Q: The target is the CD-NTase-associated protein 12/Pycsar effector protein TIR domain-containing protein from Candidatus Pacearchaeota.

Target sequence: MKLYLAHKASEEDKNELSQEMKRVVGKLDDLGIGWYCTFLDENIREKTRKDYIGNTIETIKGVDGTLAIIKSEEKNEGLLIEVGLIVGMQKKLFLPIRKGVMKGRYVRLLADKIIEFNGIDDLVNKSGGIK

Starting minibinder: SYTDAEVARASARLNRFLRDASRRIKAAGSREAGMSLEAQQIIVEAARQNRGNRRSRDVLLDAAFIAMSNAESTMRRLGI

The predicted pose of the binder on its target:
Amino acid sequence: MKLYLAHKASEEDKNELSQEMKRVVGKLDDLGIGWYCTFLDENIREKTRKDYIGNTIETIKGVDGTLAIIKSEEKNEGLLIEVGLIVGMQKKLFLPIRKGVMKGRYVRLLADKIIEFNGIDDLVNKSGGIK
Amino acid sequence: SYTDAEVARASARLNRFLRDASRRIKAAGSREAGMSLEAQQIIVEAARQNRGNRRSRDVLLDAAFIAMSNAESTMRRLGI
């Protein structure tokens, strides 16, 4: 099984985000789950602004599902597009959502699995339920 | 949330855009605009397939309009 990691990248602390994603993908490695994370892919990062939608479609075509991480109430139209694409391509949607986040409650209805978490360590510990 | 009348109007607007934009993008031969339209097309179909679950349908209609807005913006930038 291979998962696309969907997460907010804009206006985030890049060092902190990188550390968080490395911990998540490290857990996926331990579980034998393949992954692709655009933020960790140096070769693609500069191109995503000009052809974001095209790159996203091609990425989703190459995976079995997405791990869509919601950490806050902040608006994330890009994540909503990605959720729509994964649902429309009939692929799996795993939805880690931070405890207390009320935005996106209808996105929960589209998820094959919801993982409520309180911080990245908690998400990593709970990721054993992905499958 | 969408009423039944709003769903009908939303679907008509989304489908009208798909037809008109498809013709213009094909004439221009733009890969970038074509992929933006493909995203909207995929999401519109997802909304149609989920019309029996009003909450899921409404989320997907919102996503479809965001994808339409992105395709419109791309077409404007490219002069299509």

A: All structures and binding effects here are computed predictions, not measurements.

Q: In binder helix 2, Met35 rests against target Gly54 and Ile57. Does serine in place of Met35 give the target a stronger partner?

A: Yes, a much stronger predicted partner, which becomes the reference, the design later trials build on. Ser35 hydrogen-bonds to target Asp51 and contacts Ile53, so a small polar group probably fits better here.

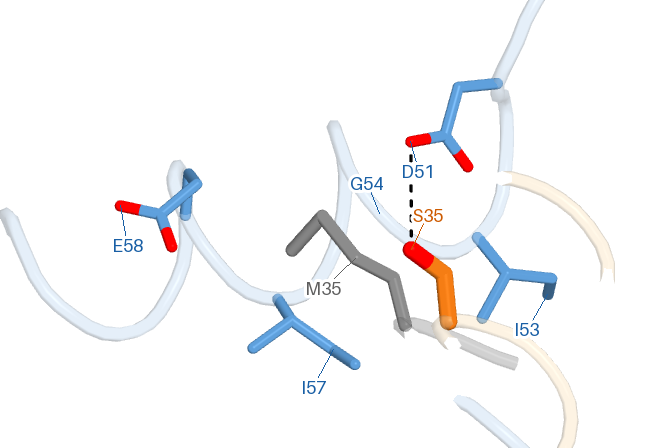
Serine (orange) in place of Met35 (gray) appears with target Asp51, Ile53, Gly54 and Ile57 (blue). In every panel, a dashed line is a polar contact in that particular model; the text counts only contacts that most of the models share.

Q: Does histidine in place of Arg31, which forms a salt bridge from helix 2 to target Asp51, improve binding?

A: No, predicted binding stays about the same. His31 only grazes Asp51, suggesting that the bridge adds little.

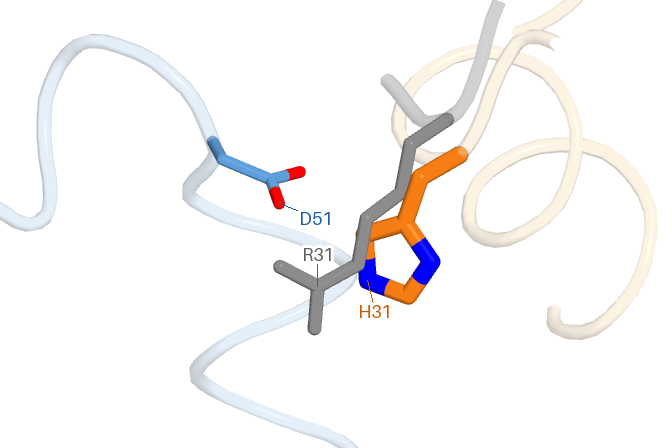
Histidine in place of Arg31 appears with target Asp51.

Q: Ala46 in helix 2 skims target Gly84, Val87 and Gly88. With threonine in its place, is binding tightened or loosened?

A: Seemingly neither, as modelled. Thr46 meets Val87 and Gly88, and binder Ala39 gains a contact, but losses at binder Ile42 and Leu60 may offset this.

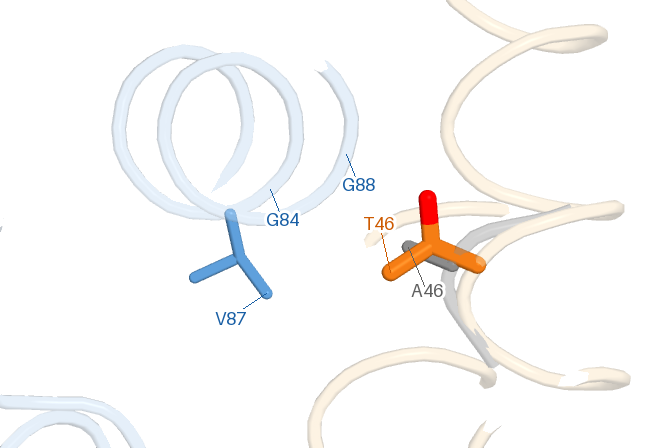
Threonine in place of Ala46 appears with target Val87 and Gly88.

Q: What is expected from glutamate in place of Ala67, a helix 3 residue that brushes target Ile81?

A: Binding is likely much impaired relative to the reference. Glu67 forms a salt bridge with target Arg49 but approaches Glu77, while binder Ile42 and Ile66 each lose a contact. Charge repulsion or added bulk may be responsible.

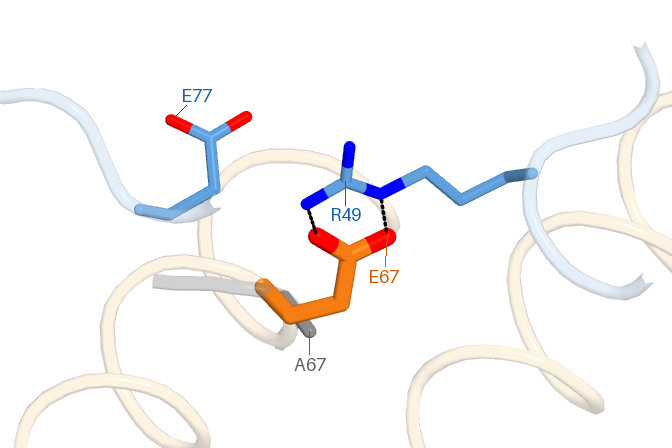
Glutamate in place of Ala67 appears with target Arg49 and Glu77, the old binder overlaid on the new pose.

Q: Leu60 in helix 3 lies against target Val87 and Leu110. Does histidine in its place make a stronger partner?

A: No, a far weaker one is predicted, with no reliable bound arrangement. A polar ring probably suits this hydrophobic patch poorly.

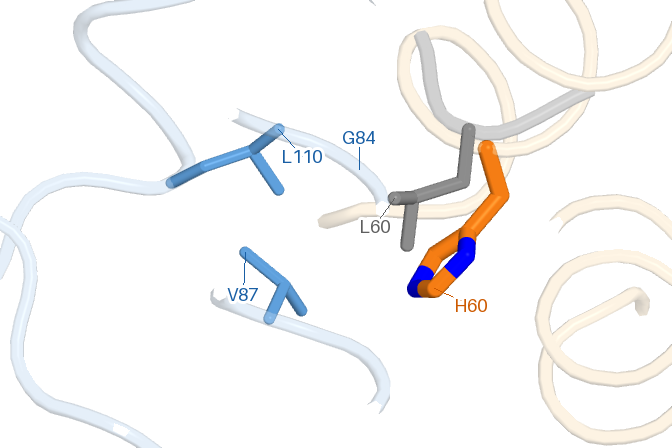
Histidine in place of Leu60, overlaid on the earlier pose, appears with target Val87 and Leu110.

Q: Does tryptophan in place of Ala67, at the fringe of target Ile81, make the binder bind better?

A: No, predicted binding is far worse. The binder's placement becomes uncertain, perhaps because the large ring lacks room.

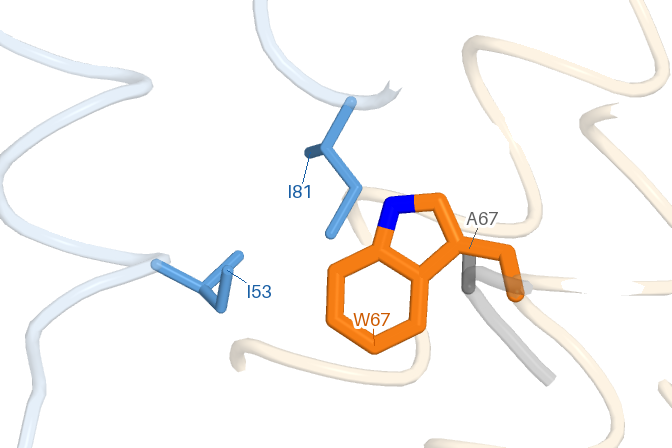
Tryptophan in place of Ala67 appears with target Ile53 and Ile81.

Q: Ser56 in helix 3 lightly touches target Leu109 and Leu110. Does leucine in its place tighten or loosen binding?

A: It loosens it greatly, by the look of the prediction. Leu56 does settle against Leu110, so the contacts leave the loss unexplained.

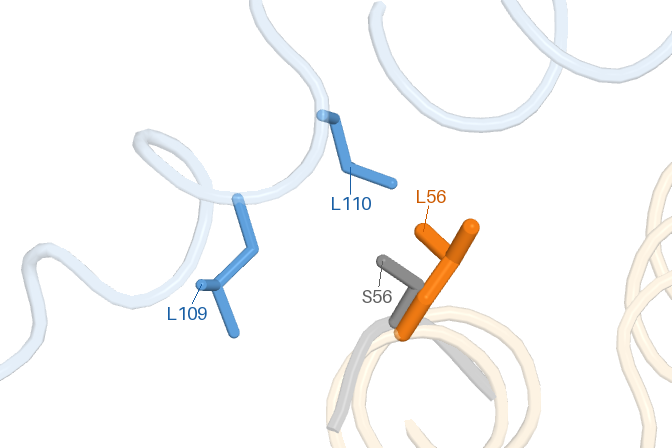
Leucine in place of Ser56 appears with target Leu109 and Leu110.

Q: Ile43 in helix 2 nestles against target Ile81, Gly84 and Leu85. What is the outlook for leucine in its place?

A: Expected binding falls far below the reference. Leu43 keeps Gly84 and Leu85 but loses Ile81, suggesting that side-chain branching matters as well as hydrophobicity.

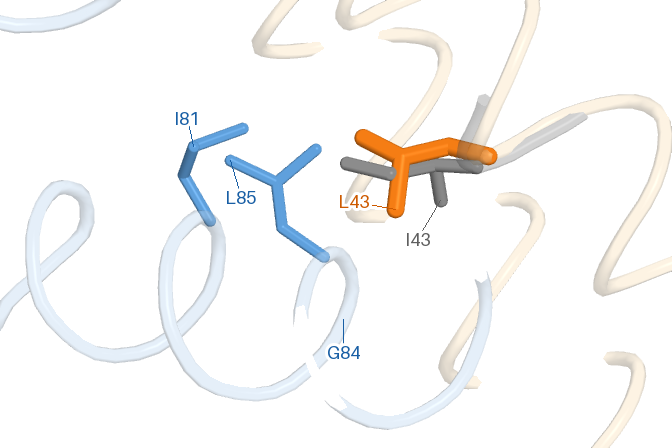
Leucine in place of Ile43 appears with target Ile81, Gly84 and Leu85.

Q: Does lysine in place of Arg31, which pairs with target Asp51, yield a stronger partner?

A: No, an equivalent one is predicted. Lys31 stays positive but hardly reaches Asp51, again implying a dispensable salt bridge.

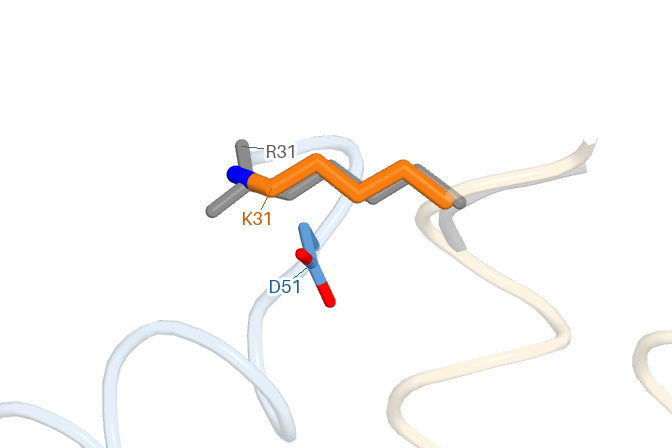
Lysine in place of Arg31 appears with target Asp51.

Q: Ala63 in helix 3 sits against target Leu80. Does serine in its place improve binding?

A: No, computed binding is about level. Ser63 keeps that contact and hydrogen-bonds to the Leu80 backbone, which may only repay the cost of taking its hydroxyl out of water.

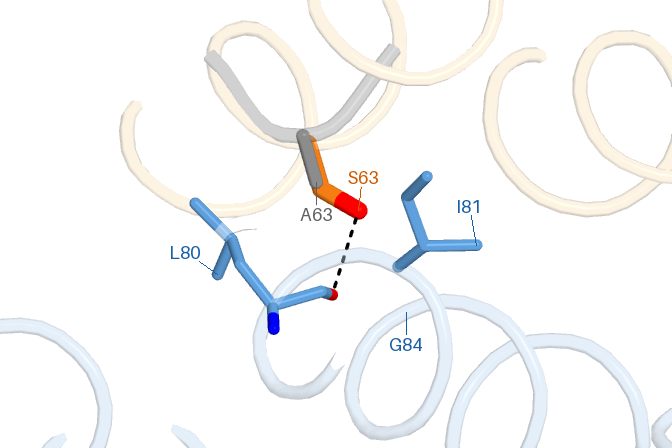
Serine in place of Ala63 appears with target Leu80, Ile81 and Gly84.

Q: Ala39 in helix 2 grazes target Ile53, Ile57 and Leu85. With methionine in its place, is binding tighter or looser?

A: Much looser, as modelled. Met39 presses against Ile57 and Leu85, and binder Glu38, Arg55 and Ser56 gain contacts, while Ile66 loses target Leu80. These changes do not readily explain the drop, though crowding is possible.

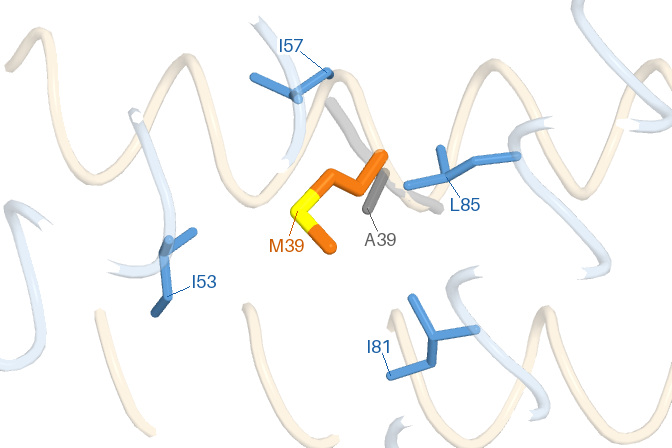
Methionine in place of Ala39 appears with target Ile53, Ile57 and Leu85.

Q: Ile66 in helix 3 contacts target Glu77, Leu80 and Ile81. What is expected from glutamate in its place?

A: Binding is likely comparable to the reference. Glu66 retains only Ile81, while binder Ala39 gains target Leu85. That gain may compensate, or this position may contribute little.

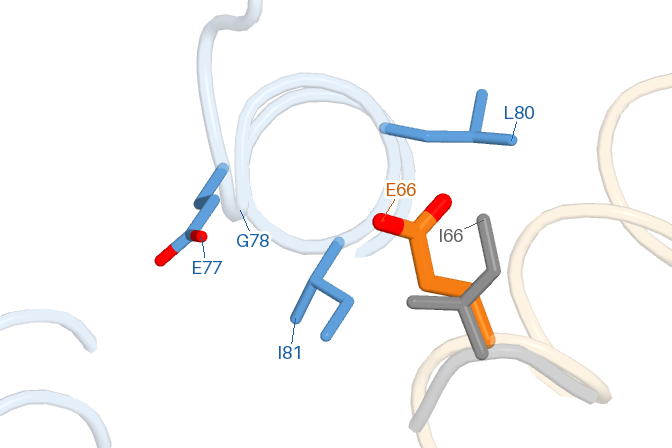
Glutamate in place of Ile66 appears with target Glu77, Leu80 and Ile81.

Q: Arg55 in helix 3 leans on target Leu109. Does lysine in its place give the target a stronger partner?

A: No, an equivalent one in the prediction. Lys55 keeps the contact, presumably because either carbon chain can supply it.

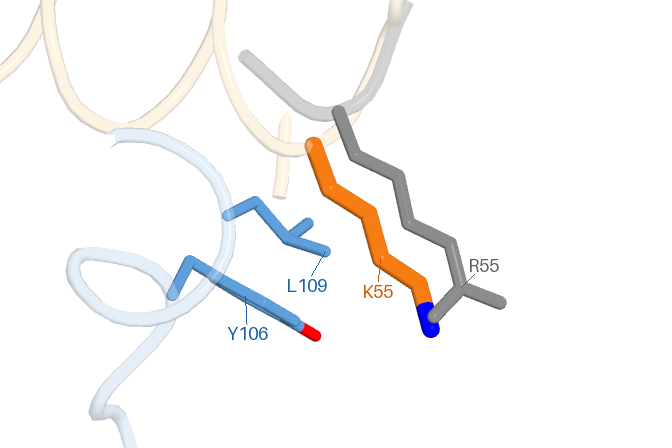
Lysine in place of Arg55 appears with target Tyr106 and Leu109.

Q: Ile42 in helix 2 covers target Leu85, Gly88 and Met89. Does lysine in its place help binding?

A: No, it is predicted to bind far worse, and no dependable placement emerges. A charge is probably costly against this nonpolar surface.

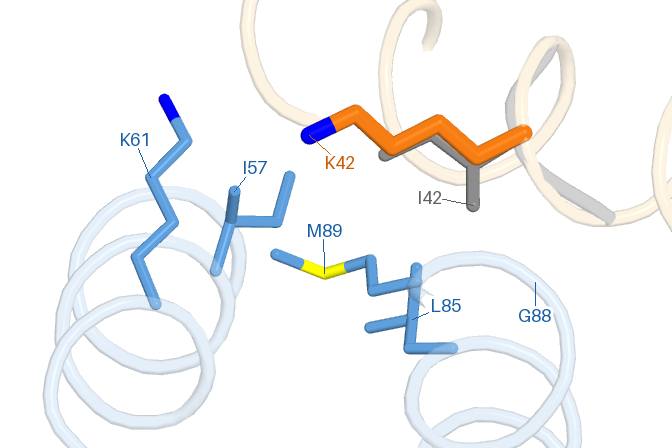
Lysine in place of Ile42, overlaid on the earlier pose, appears with target Leu85, Gly88 and Met89.

Q: With tyrosine in place of Ala67, which just reaches target Ile81, is binding tightened or loosened?

A: Sharply loosened, the prediction suggests, and the bound arrangement is uncertain. Glutamate, tryptophan and tyrosine are all larger than alanine, pointing to limited space.

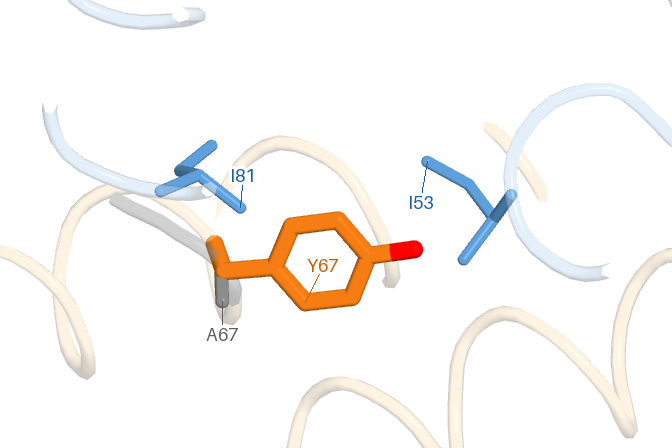
Tyrosine in place of Ala67 appears with target Ile53 and Ile81.

Q: What is the expected outcome of isoleucine in place of Ala63, which rests on target Leu80?

A: Predicted binding improves, and this becomes the reference. Ile63 contacts target Gly84 instead, while binder Ala39 gains target Leu85 and binder Asn70 gains target Ile81. Isoleucine may fill the hollow over the glycine, which alanine and serine are too short to do.

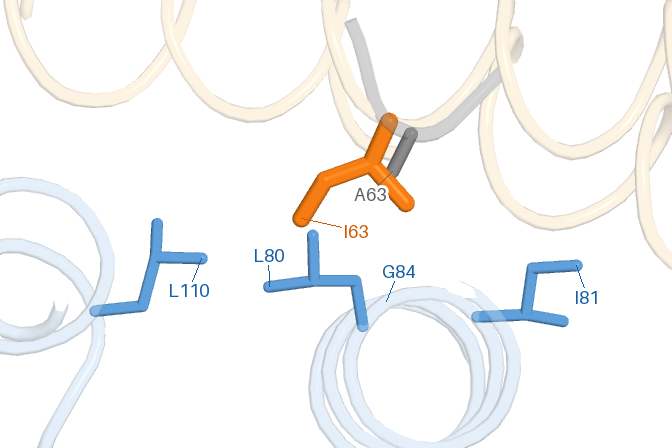
Isoleucine in place of Ala63 appears with target Leu80, Ile81 and Gly84.

Q: Binder Ser56 now hydrogen-bonds to the backbone of target Leu109. Does isoleucine in place of Ser56 make a stronger partner?

A: No, the modelled partner is equivalent. Ile56 loses the bond and only skims target Leu109 and Leu110, so the bond seems inessential. The contrast with leucine could reflect side-chain shape or the changed reference.

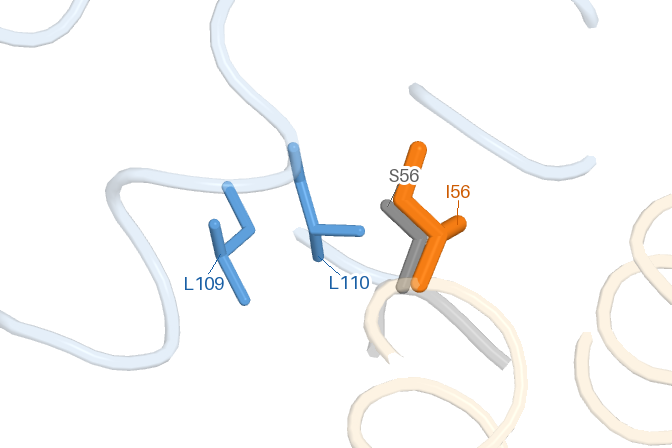
Isoleucine in place of Ser56 appears with target Leu109 and Leu110.

Q: Which design ranks highest overall?

A: The one with serine in place of Met35 and isoleucine in place of Ala63. It is predicted to bind far better than the start, with a confidently modelled interface.

Final sequence: SYTDAEVARASARLNRFLRDASRRIKAAGSREAGSSLEAQQIIVEAARQNRGNRRSRDVLLDIAFIAMSNAESTMRRLGI

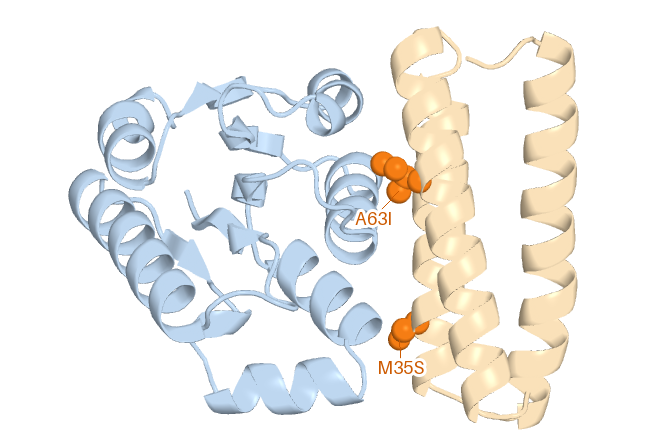
The final complex shows the target in pale blue and the binder in pale orange, with Ser35 and Ile63 as orange spheres.

Q: What does this target want from a binder?

A: The predictions favor a mostly hydrophobic face on binder helices 2 and 3. Ile42 and Ile43 cover the target helix from Ile81 to Met89, Leu60 meets target Val87 and Leu110, and Ile63 sits over target Gly84. Binder Val59 also contacts target Tyr106 and Leu110, though no trial tests it. At binder position 35, small, polar serine is favored over methionine, while positions 31, 46, 55 and 66 tolerate the substitutions tried.

They also favor keeping alanine at binder positions 39 and 67, and avoiding lysine at 42, histidine at 60, and leucine at 43 or 56. Extra contacts alone do not ensure better predicted binding; size and shape appear to matter too.